# Side-chain changes in a nanobody designed against a YpoC-like protein

Target, the YpoC-like domain-containing protein from Jeotgalibacillus: MSSHKITLTDRYRHPLFFKETALELPVNSSSEYNLFQPLFNPDLQASYLSEEKPWEDIKKWVPILVEEWKVIEKSLASLYQSRSLEARPLMIEGISIFYMMLYWGNGRPVDLSGWEESVNDLLITCVNVHERLSFVMTRPDSYFAFIQLREMIGELHKLISKHLIMANKKTPG

Starting nanobody (the binder, numbered sequentially along its chain): QVQLVESGGGLVQAGGSLRLSCAASGFTLSFAYAAWYRQAPGKEREWVAAILDGGSTTKYADSVKGRFTISRDNAKNTVYLQMNSLKPEDTAVYYCYVLTARSYWGQGTQVTVSA

The two are predicted to dock like this:
């Protein structure tokens, strides 16, 4: 396995997702879609290794995120039902999916450190995204954060899907 | 296929105005996410303004609020950026951007604001 050492730029620097600014990015990973090792891997691959920009091909990438969220959601529901202490890592993965859907759905790479300002620039957003995301980010291991995250992802998916349908109508000829 | 052609850039004195145009072909613009970005030499490309849904939803970067207006003309399938009270800091190449299933960029138009 080969890797590339990088230093995170400011927009990735958020302690919820990255404890250190030095990372190793995998090169030519055999995983079909590596979303979480590291977190935001497709965004990082585009930014540092000149790979495809997922925010420029949302028809491909949004379904990938949604399918992975379905797996994570089922695991989280089970963990909270059993009162397991292991929900936090999966909640962080789920929150990372929300960030990728949110920013890529608006044609932009993720902004983790500056999100409180940049989220105001986004037109394709769920209702009250700033307040709701702030709650989830502050209490990521809470059952109520899981419920809120699930609702936000579902709402955002519907909005992105609507835009894709409307924007793909053929020009009248 | 989608084509985006920007026009309207140029040299203008500080305090002046310019109107940028972005003519789209290959789809109906009225429902697409459309935006203007700009890139000054040596800087990262930055978002300036965006418009969604037949023009009823718009947003602006703080640095241009009150001075710039994004709009669209559905009959001409064109997005506009009206830039008033221009400052030297607005000097950049301005890019039209459209997001559908994929992203499309225009080639850019230069705006230069002299002191």
């Amino acid at each position: 396995m080969s890797s590339h050492k990088i230093t995170l730029t400011d927009r990735y620097r958020h302690p919820l997702f990255f404890k250190e600014t030095a990372l190793e990015l995998p090169v030519n990973s055999s995983s079909e879609y590596n979303l979480f090792q590291p977190l935001f891997n497709p965004d990082l691959q585009a930014s540092y290794l000149s790979e495809e920009k997922p925010w420029e091909d949302i028809k491909k990438w949004v379904p990938i995120l949604v399918e992975e969220w379905k797996v994570i959601e089922k695991s989280l529901a089970s963990l909270y039902q059993s009162r397991s202490l292991e929900a936090r890592p999966l909640m962080i993965e789920g929150i990372s999916i929300f960030y990728m859907m949110l920013y890529w759905g608006n044609g932009r790479p993720v902004d983790l450190s500056g999100w409180e300002e940049s989220v105001n620039d986004l037109l394709i957003t769920c209702v009250n995204v700033h307040e709701r995301l702030s709650f989830v980010m502050t209490r990521p291991d809470s059952y109520f954060a899981f419920i809120q995250l699930r609702e936000m992802i579902g709402e955002l998916h519907k909005l992105i899907s609507k835009h894709l349908i409307m924007a793909n109508k053929k020009t009248p000829g | 296929q989608v084509q985006l052609v920007e026009s309207g850039g140029g040299l203008v004195q500080a305090g002046g105005s310019l109107r940028l145009s972005c003519a789209a072909s290959g789809f109906t613009l009225s429902f697409a996410y459309a935006a203007w970005y700009r890139q000054a030499p040596g800087k990262e490309r930055e978002w300036v303004a965006a418009i969604l849904d037949g023009g009823s939803t718009t947003k602006y970067a703080d640095s241009v609020k009150g001075r710039f207006t994004i709009s669209r003309d559905n009959a001409k399938n064109t997005v506009y950026l009206q830039m008033n009270s221009l400052k030297p800091e607005d000097t950049a190449v301005y890019y039209c951007y459209v997001l559908t299933a994929r992203s499309y960029w225009g080639q850019g138009t230069q705006v230069t604001v002299s002191a």

All structures were predicted, and every binding outcome was computed from their interfaces rather than measured.

## 1. T100G and A101E

In the binder's CDR3, Thr100 grazed target Ile58, His163, Leu164 and Ala167, while Ala101 lay against target Lys59 and formed a backbone hydrogen bond with target Ile58. The variant was predicted to bind more avidly than the starting design and became the running best.

Gly100 kept the same light contacts. Glu101 added a salt bridge and a backbone hydrogen bond with target Lys59 and packed on target Asn168. Charge pairing plausibly helped, although the changes were not tested separately.

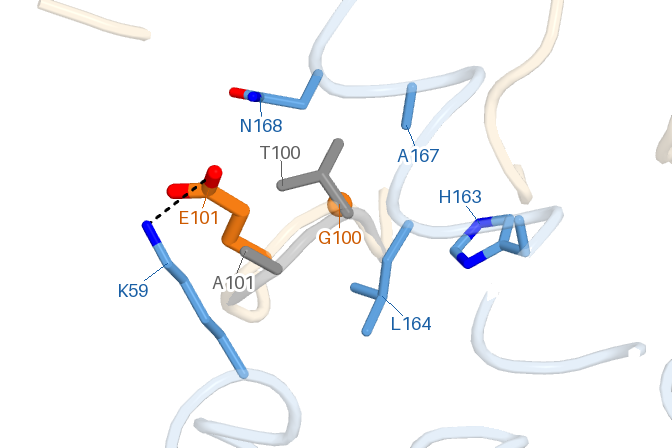
T100G and A101E beside target Lys59, His163, Leu164, Ala167 and Asn168, with old side chains gray, new ones orange and target residues blue. Only one of the repeated predictions is pictured each time, with dashes for its possible hydrogen bonds; the text goes by what most predictions agree on, which may be fewer bonds.

## 2. S30P and L99I

Binder Ser30, in CDR1, had no lasting target contact. Leu99, in CDR3, packed against target Ile58, Asn106 and His163 and hydrogen-bonded to His163 through its backbone. Predicted binding deteriorated sharply versus the running best.

The variant could not be placed reliably. Proline restricts the backbone and isoleucine branches close to it, so either might have distorted a binding loop.

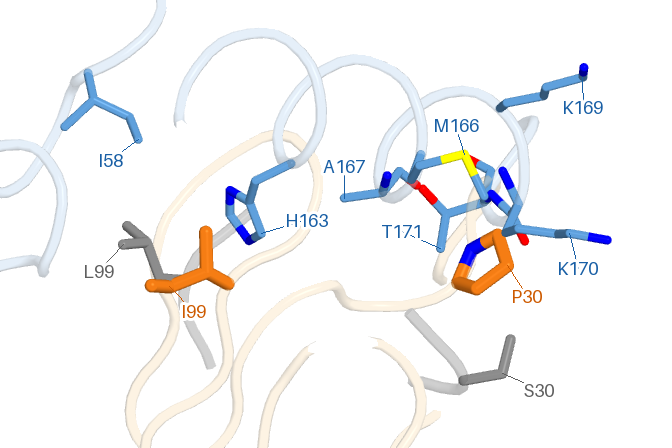
S30P and L99I laid onto the earlier pose, near target Ile58, His163, Met166 and Ala167.

## 3. K59N and L99F

Binder Lys59, in CDR2, hydrogen-bonded to the backbone of target Asn120 and Leu122 and packed on Leu122 and Leu123. Binder Leu99 lay among target Ile58, Asn106 and His163. Together, the changes were predicted to be strongly destabilizing for binding.

No convincing pose emerged. Asparagine may have been too short to replace lysine, or phenylalanine too bulky to replace leucine.

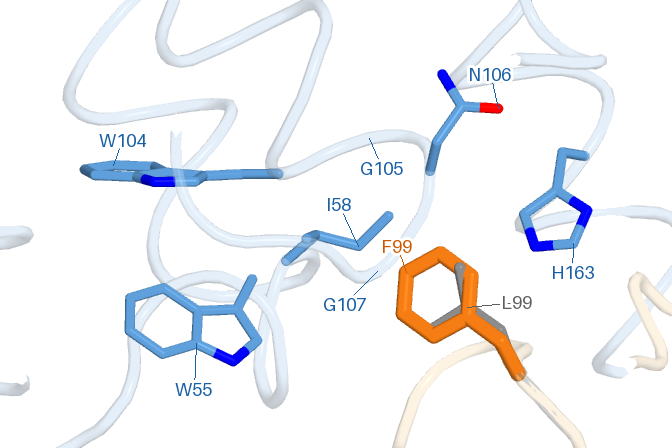
L99F among target Trp55, Ile58, Trp104, Asn106 and His163.

## 4. K59V and E101Y

Binder Lys59 reached the target's Asn120–Leu123 stretch, and binder Glu101 paired with the target's own Lys59. Binding after these changes was, tentatively, much reduced in the prediction.

The binder's position was again uncertain. Valine cannot make side-chain hydrogen bonds and tyrosine lacks the charge for a salt bridge, so either loss could have contributed.

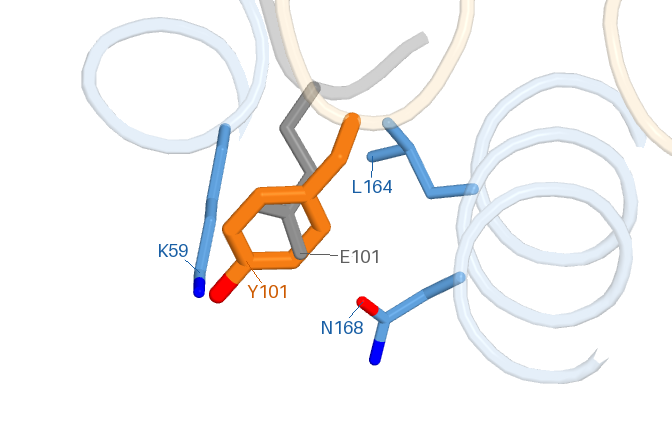
E101Y laid onto the earlier pose, beside target Lys59, Leu164 and Asn168.

## 5. F31D

Binder Phe31, in CDR1, rested on target Met166. The F31D variant was expected to bind far less avidly than the running best.

This change alone left the binder without a dependable pose. A small, charged aspartate is a poor partner for methionine, which suggested that the hydrophobic contact was an important anchor.

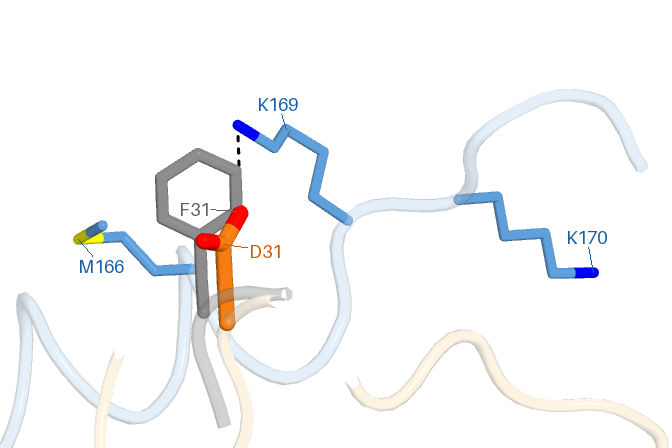
F31D near target Met166, Lys169 and Lys170.

## 6. T57V

Binder Thr57, in CDR2, packed against target Leu123. With T57V, predicted binding held steady, and the running best was retained.

Val57 kept that contact, although binder Tyr33 lost a hydrogen bond to target His163. Valine closely matches threonine in shape, so the hydroxyl appeared dispensable.

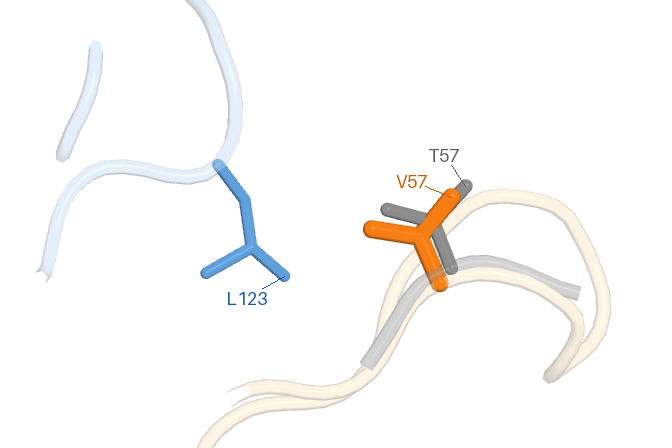
T57V beside target Leu123.

## 7. T58I

Binder Thr58, in CDR2, made no persistent contact with the target. T58I was predicted to be strongly stabilizing for binding, and the variant became the running best.

The new isoleucine also stayed clear of the target. Elsewhere, binder Leu99 gained packing on target Gly107, binder Tyr33 and Leu99 stopped packing on target His163, and Tyr33 lost its hydrogen bond there. These contacts did not explain the gain; an indirect effect on CDR2 shape was possible.

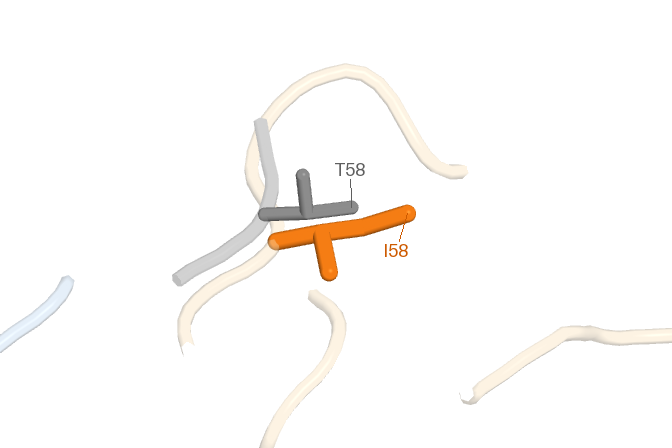
T58I, with no target residue close enough to be drawn.

## 8. Y33L

Binder Tyr33, in CDR1, lay against target Leu123. Predicted binding after Y33L was tentatively improved, and the change was carried forward.

Leu33 packed on target Ile124 instead. A smaller aliphatic side chain may have fitted this hydrophobic patch more comfortably than the phenol ring.

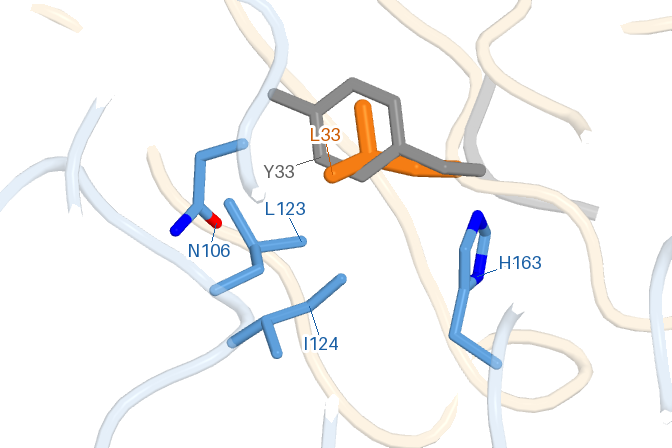
Y33L among target Asn106, Leu123, Ile124 and His163.

## 9. L33A and L52Y

Binder Leu33 touched target Ile124, and Leu52, in CDR2, covered target Leu123 and Ile124. The double variant was predicted to bind much less avidly than the running best.

No trustworthy pose was found. Alanine may have left a gap at the hydrophobic patch, or tyrosine may have crowded it.

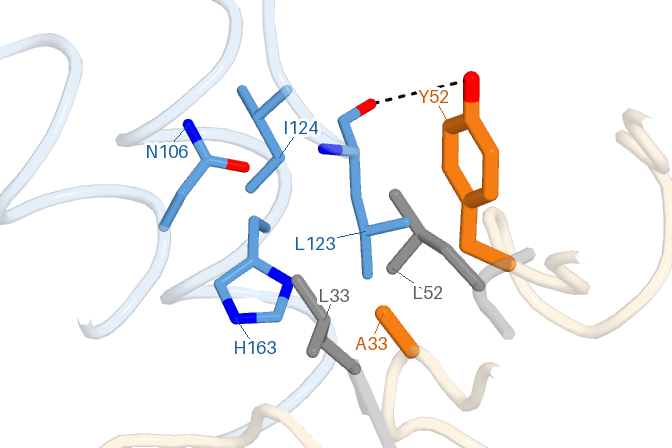
L33A and L52Y near target Asn106, Leu123, Ile124 and His163.

## 10. T28M

Binder Thr28, in CDR1, only brushed target Lys169 and Thr171. Modelled binding held level with T28M, and the change was not kept.

Met28 packed on target Lys170 and Thr171. Extra contact with this polar, probably mobile end of the target seemed to add little.

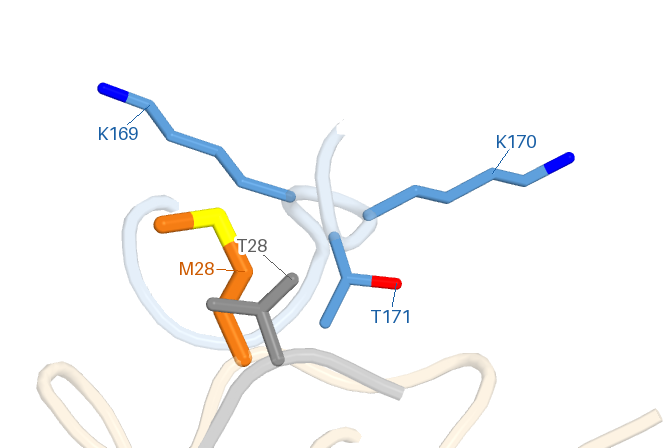
T28M near target Lys169, Lys170 and Thr171.

## 11. A50S and T57S

Binder Ala50 and Thr57, both in CDR2, packed on target Leu123. The changes were predicted to be neutral for binding, leaving the running best in place.

Ser50 preserved its contact, whereas Ser57 only skimmed the leucine. Both positions apparently tolerated a small polar side chain.

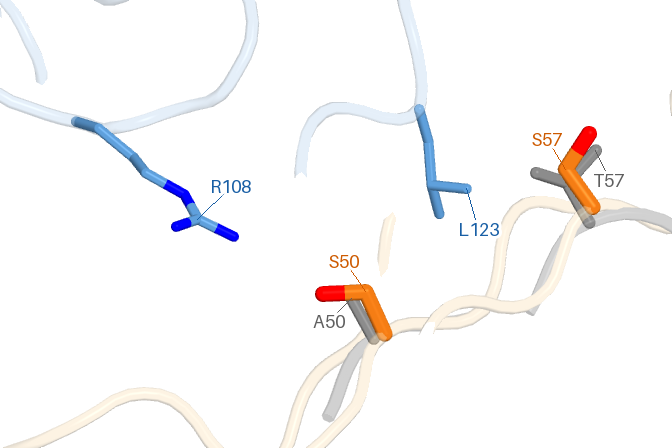
A50S and T57S near target Arg108 and Leu123.

## 12. L33I and G100D

Binder Leu33 packed on target Ile124, and the backbone of binder Gly100 hydrogen-bonded to target His163. Computed binding after these changes was, provisionally, much reduced.

Ile33 still reached target Ile124, but Asp100 packed on target Ala167 without the hydrogen bond. Binder Leu99 also lost its bond to His163 and its contact with target Gly107. A new salt bridge between binder Arg102 and target Asp57 did not compensate. Aspartate may have pushed CDR3 off the helix, though an effect of L33I could not be excluded.

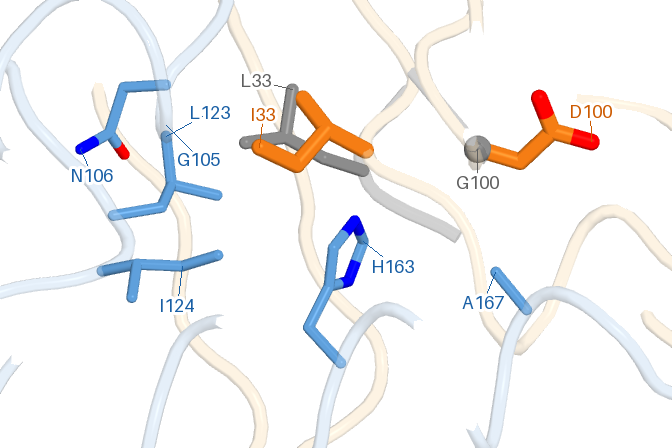
L33I and G100D near target Asn106, Leu123, Ile124, His163 and Ala167.

## 13. L33H and R102G

Binder Leu33 contacted target Ile124, while Arg102, in CDR3, lightly touched target Glu56, Asp57 and Ile58. The variant was expected to bind far less avidly than the running best.

His33 packed on target Leu123, Ile124 and His163, and Gly102 made no stable contact. The pose shifted: binder Ala35 and Tyr97 took over from Ala50 and Thr57 on target Leu123, and binder Lys59 lost its bond to target Asn120. A polar ring at the hydrophobic patch or a looser CDR3 could have been responsible.

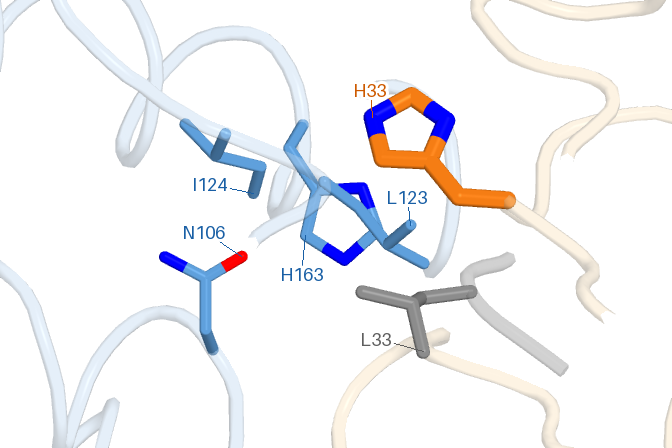
L33H among target Asn106, Leu123, Ile124 and His163.

## 14. A32L and L99E

Binder Ala32, in CDR1, grazed target His163. Binder Leu99 packed on target Ile58, Asn106 and Gly107 and hydrogen-bonded to His163. Predicted binding fell steeply versus the running best.

The binder adopted a different pose, with Leu32 on target Glu131 and Arg132, and Glu99 on target Phe135 and salt-bridged to Arg139. The original site probably could not accommodate the added charge, the added bulk or both.

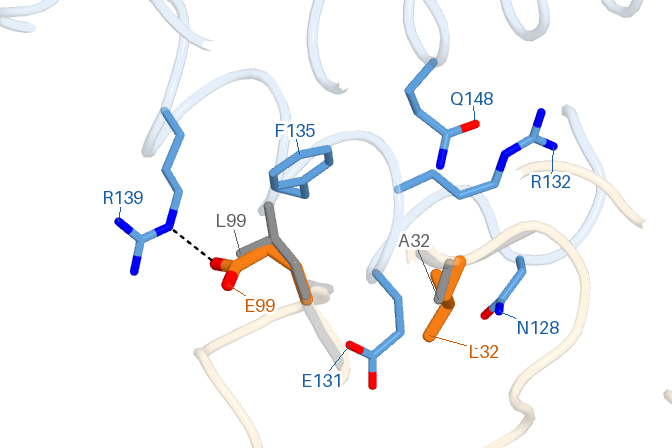
A32L and L99E near target Glu131, Arg132, Phe135 and Arg139, with the old binder laid onto the new pose.

## 15. L52T and R102F

Binder Leu52 spanned target Leu123 and Ile124, and binder Arg102 lay loosely along target Glu56 to Ile58. The changes were predicted to be strongly destabilizing for binding.

Thr52 reached only Leu123, and Phe102 packed on target Asp57. Binder Glu101 lost its backbone bond to target Lys59 and its contact with Leu164, and binder Leu99 left target Gly107. Thinner hydrophobic cover or an uncharged ring beside acidic residues might account for the decline.

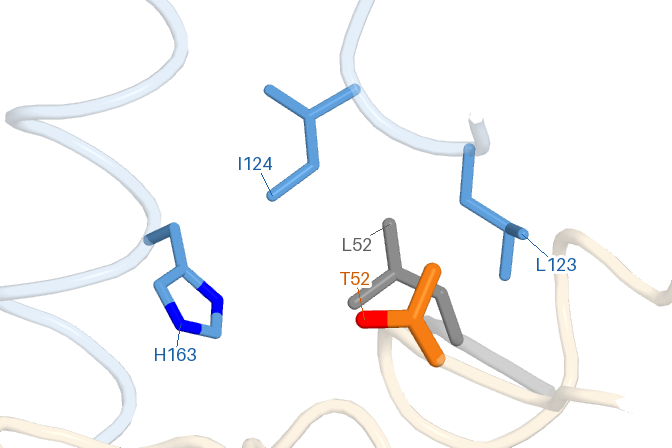
L52T near target Leu123, Ile124 and His163.

## 16. S30E and S103A

Binder Ser30 had no consistent target contact. Ser103, in CDR3, packed on target Glu56 and shared a backbone hydrogen bond with it. Modelled binding after these changes was tentatively improved, and the variant became the running best.

Glu30 just touched target Thr171, and Ala103 kept the serine's interactions. Binder Arg102 gained a salt bridge with target Asp57, and binder Tyr97 replaced Leu99's packing on target Gly107 with a hydrogen bond to its backbone. CDR3 may have settled more favorably, but neither change could be credited alone.

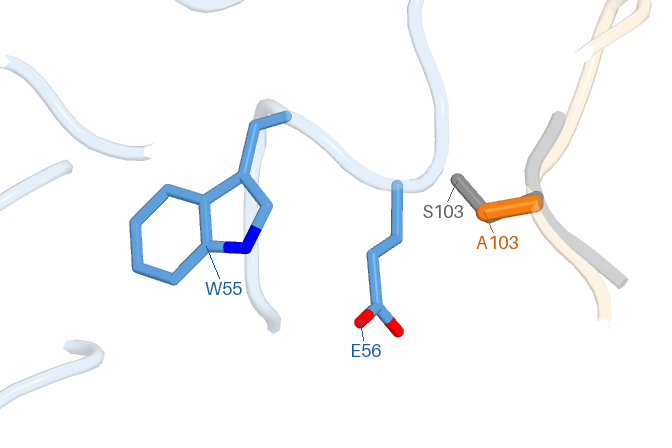
S103A beside target Trp55 and Glu56.

## 17. T28Y and Y97K

Binder Thr28 skirted target Lys170 and Thr171, and Tyr97, in CDR3, hydrogen-bonded to the backbone of target Gly107. The variant was predicted to bind less avidly than the running best and was set aside.

Tyr28 packed on target Lys170, Lys97 kept the hydrogen bond, and binder Leu99 regained contact with Gly107. These contacts offered no clear explanation for the decline.

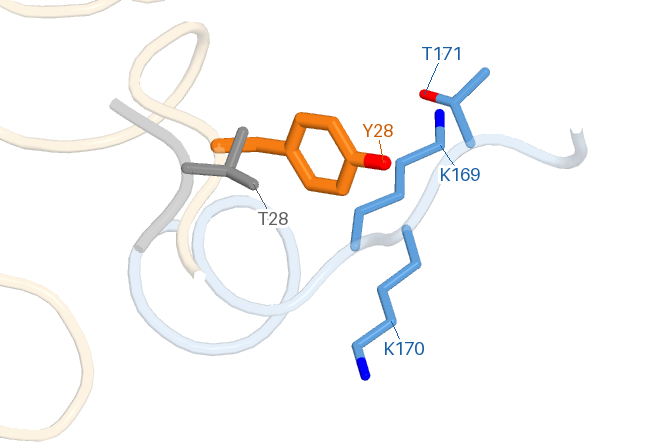
T28Y near target Lys169, Lys170 and Thr171.

## Final design

The best design overall came from trial 16 and carried S30E, Y33L, T58I, T100G, A101E and S103A. It was predicted to bind far better than the starting design, with a confidently modelled interface.

Final sequence: QVQLVESGGGLVQAGGSLRLSCAASGFTLEFALAAWYRQAPGKEREWVAAILDGGSTIKYADSVKGRFTISRDNAKNTVYLQMNSLKPEDTAVYYCYVLGERAYWGQGTQVTVSA

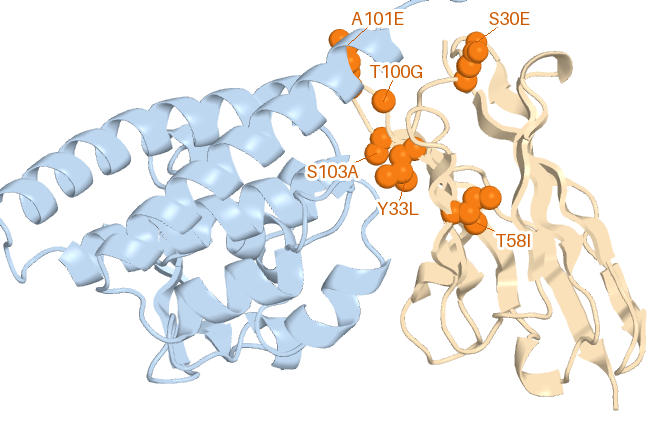
The whole final complex, with the target pale blue, the binder pale orange and side chains that differ from the start as orange spheres.

## What this target wants from a binder

The predictions favored a CDR3 held by backbone hydrogen bonds, from binder Leu99 and Gly100 to target His163 and from Glu101 and Ala103 to the target's Glu56–Lys59 segment. Complementary charges accompanied these bonds, with binder Glu101 facing target Lys59 and binder Arg102 facing target Asp57.

Hydrophobic side chains were favored at binder Phe31 against target Met166, Leu52 over target Leu123 and Ile124, and Leu99 against target Ile58 and Asn106. Leucine outperformed tyrosine at binder position 33 and finally rested on target Asn106. Binder Lys59 and Tyr97 supplied side-chain hydrogen bonds to the target backbone at Asn120 and Gly107. Isoleucine was strongly favored at binder position 58 despite making no direct contact, while positions 28, 50 and 57 tolerated the modest substitutions tried.

The clearest change to avoid was aspartate at binder position 31. The predictions also disfavored every variant that replaced binder Leu33, Leu52, Lys59, Leu99, Gly100, Glu101 or Arg102, although each carried a second change that may have contributed.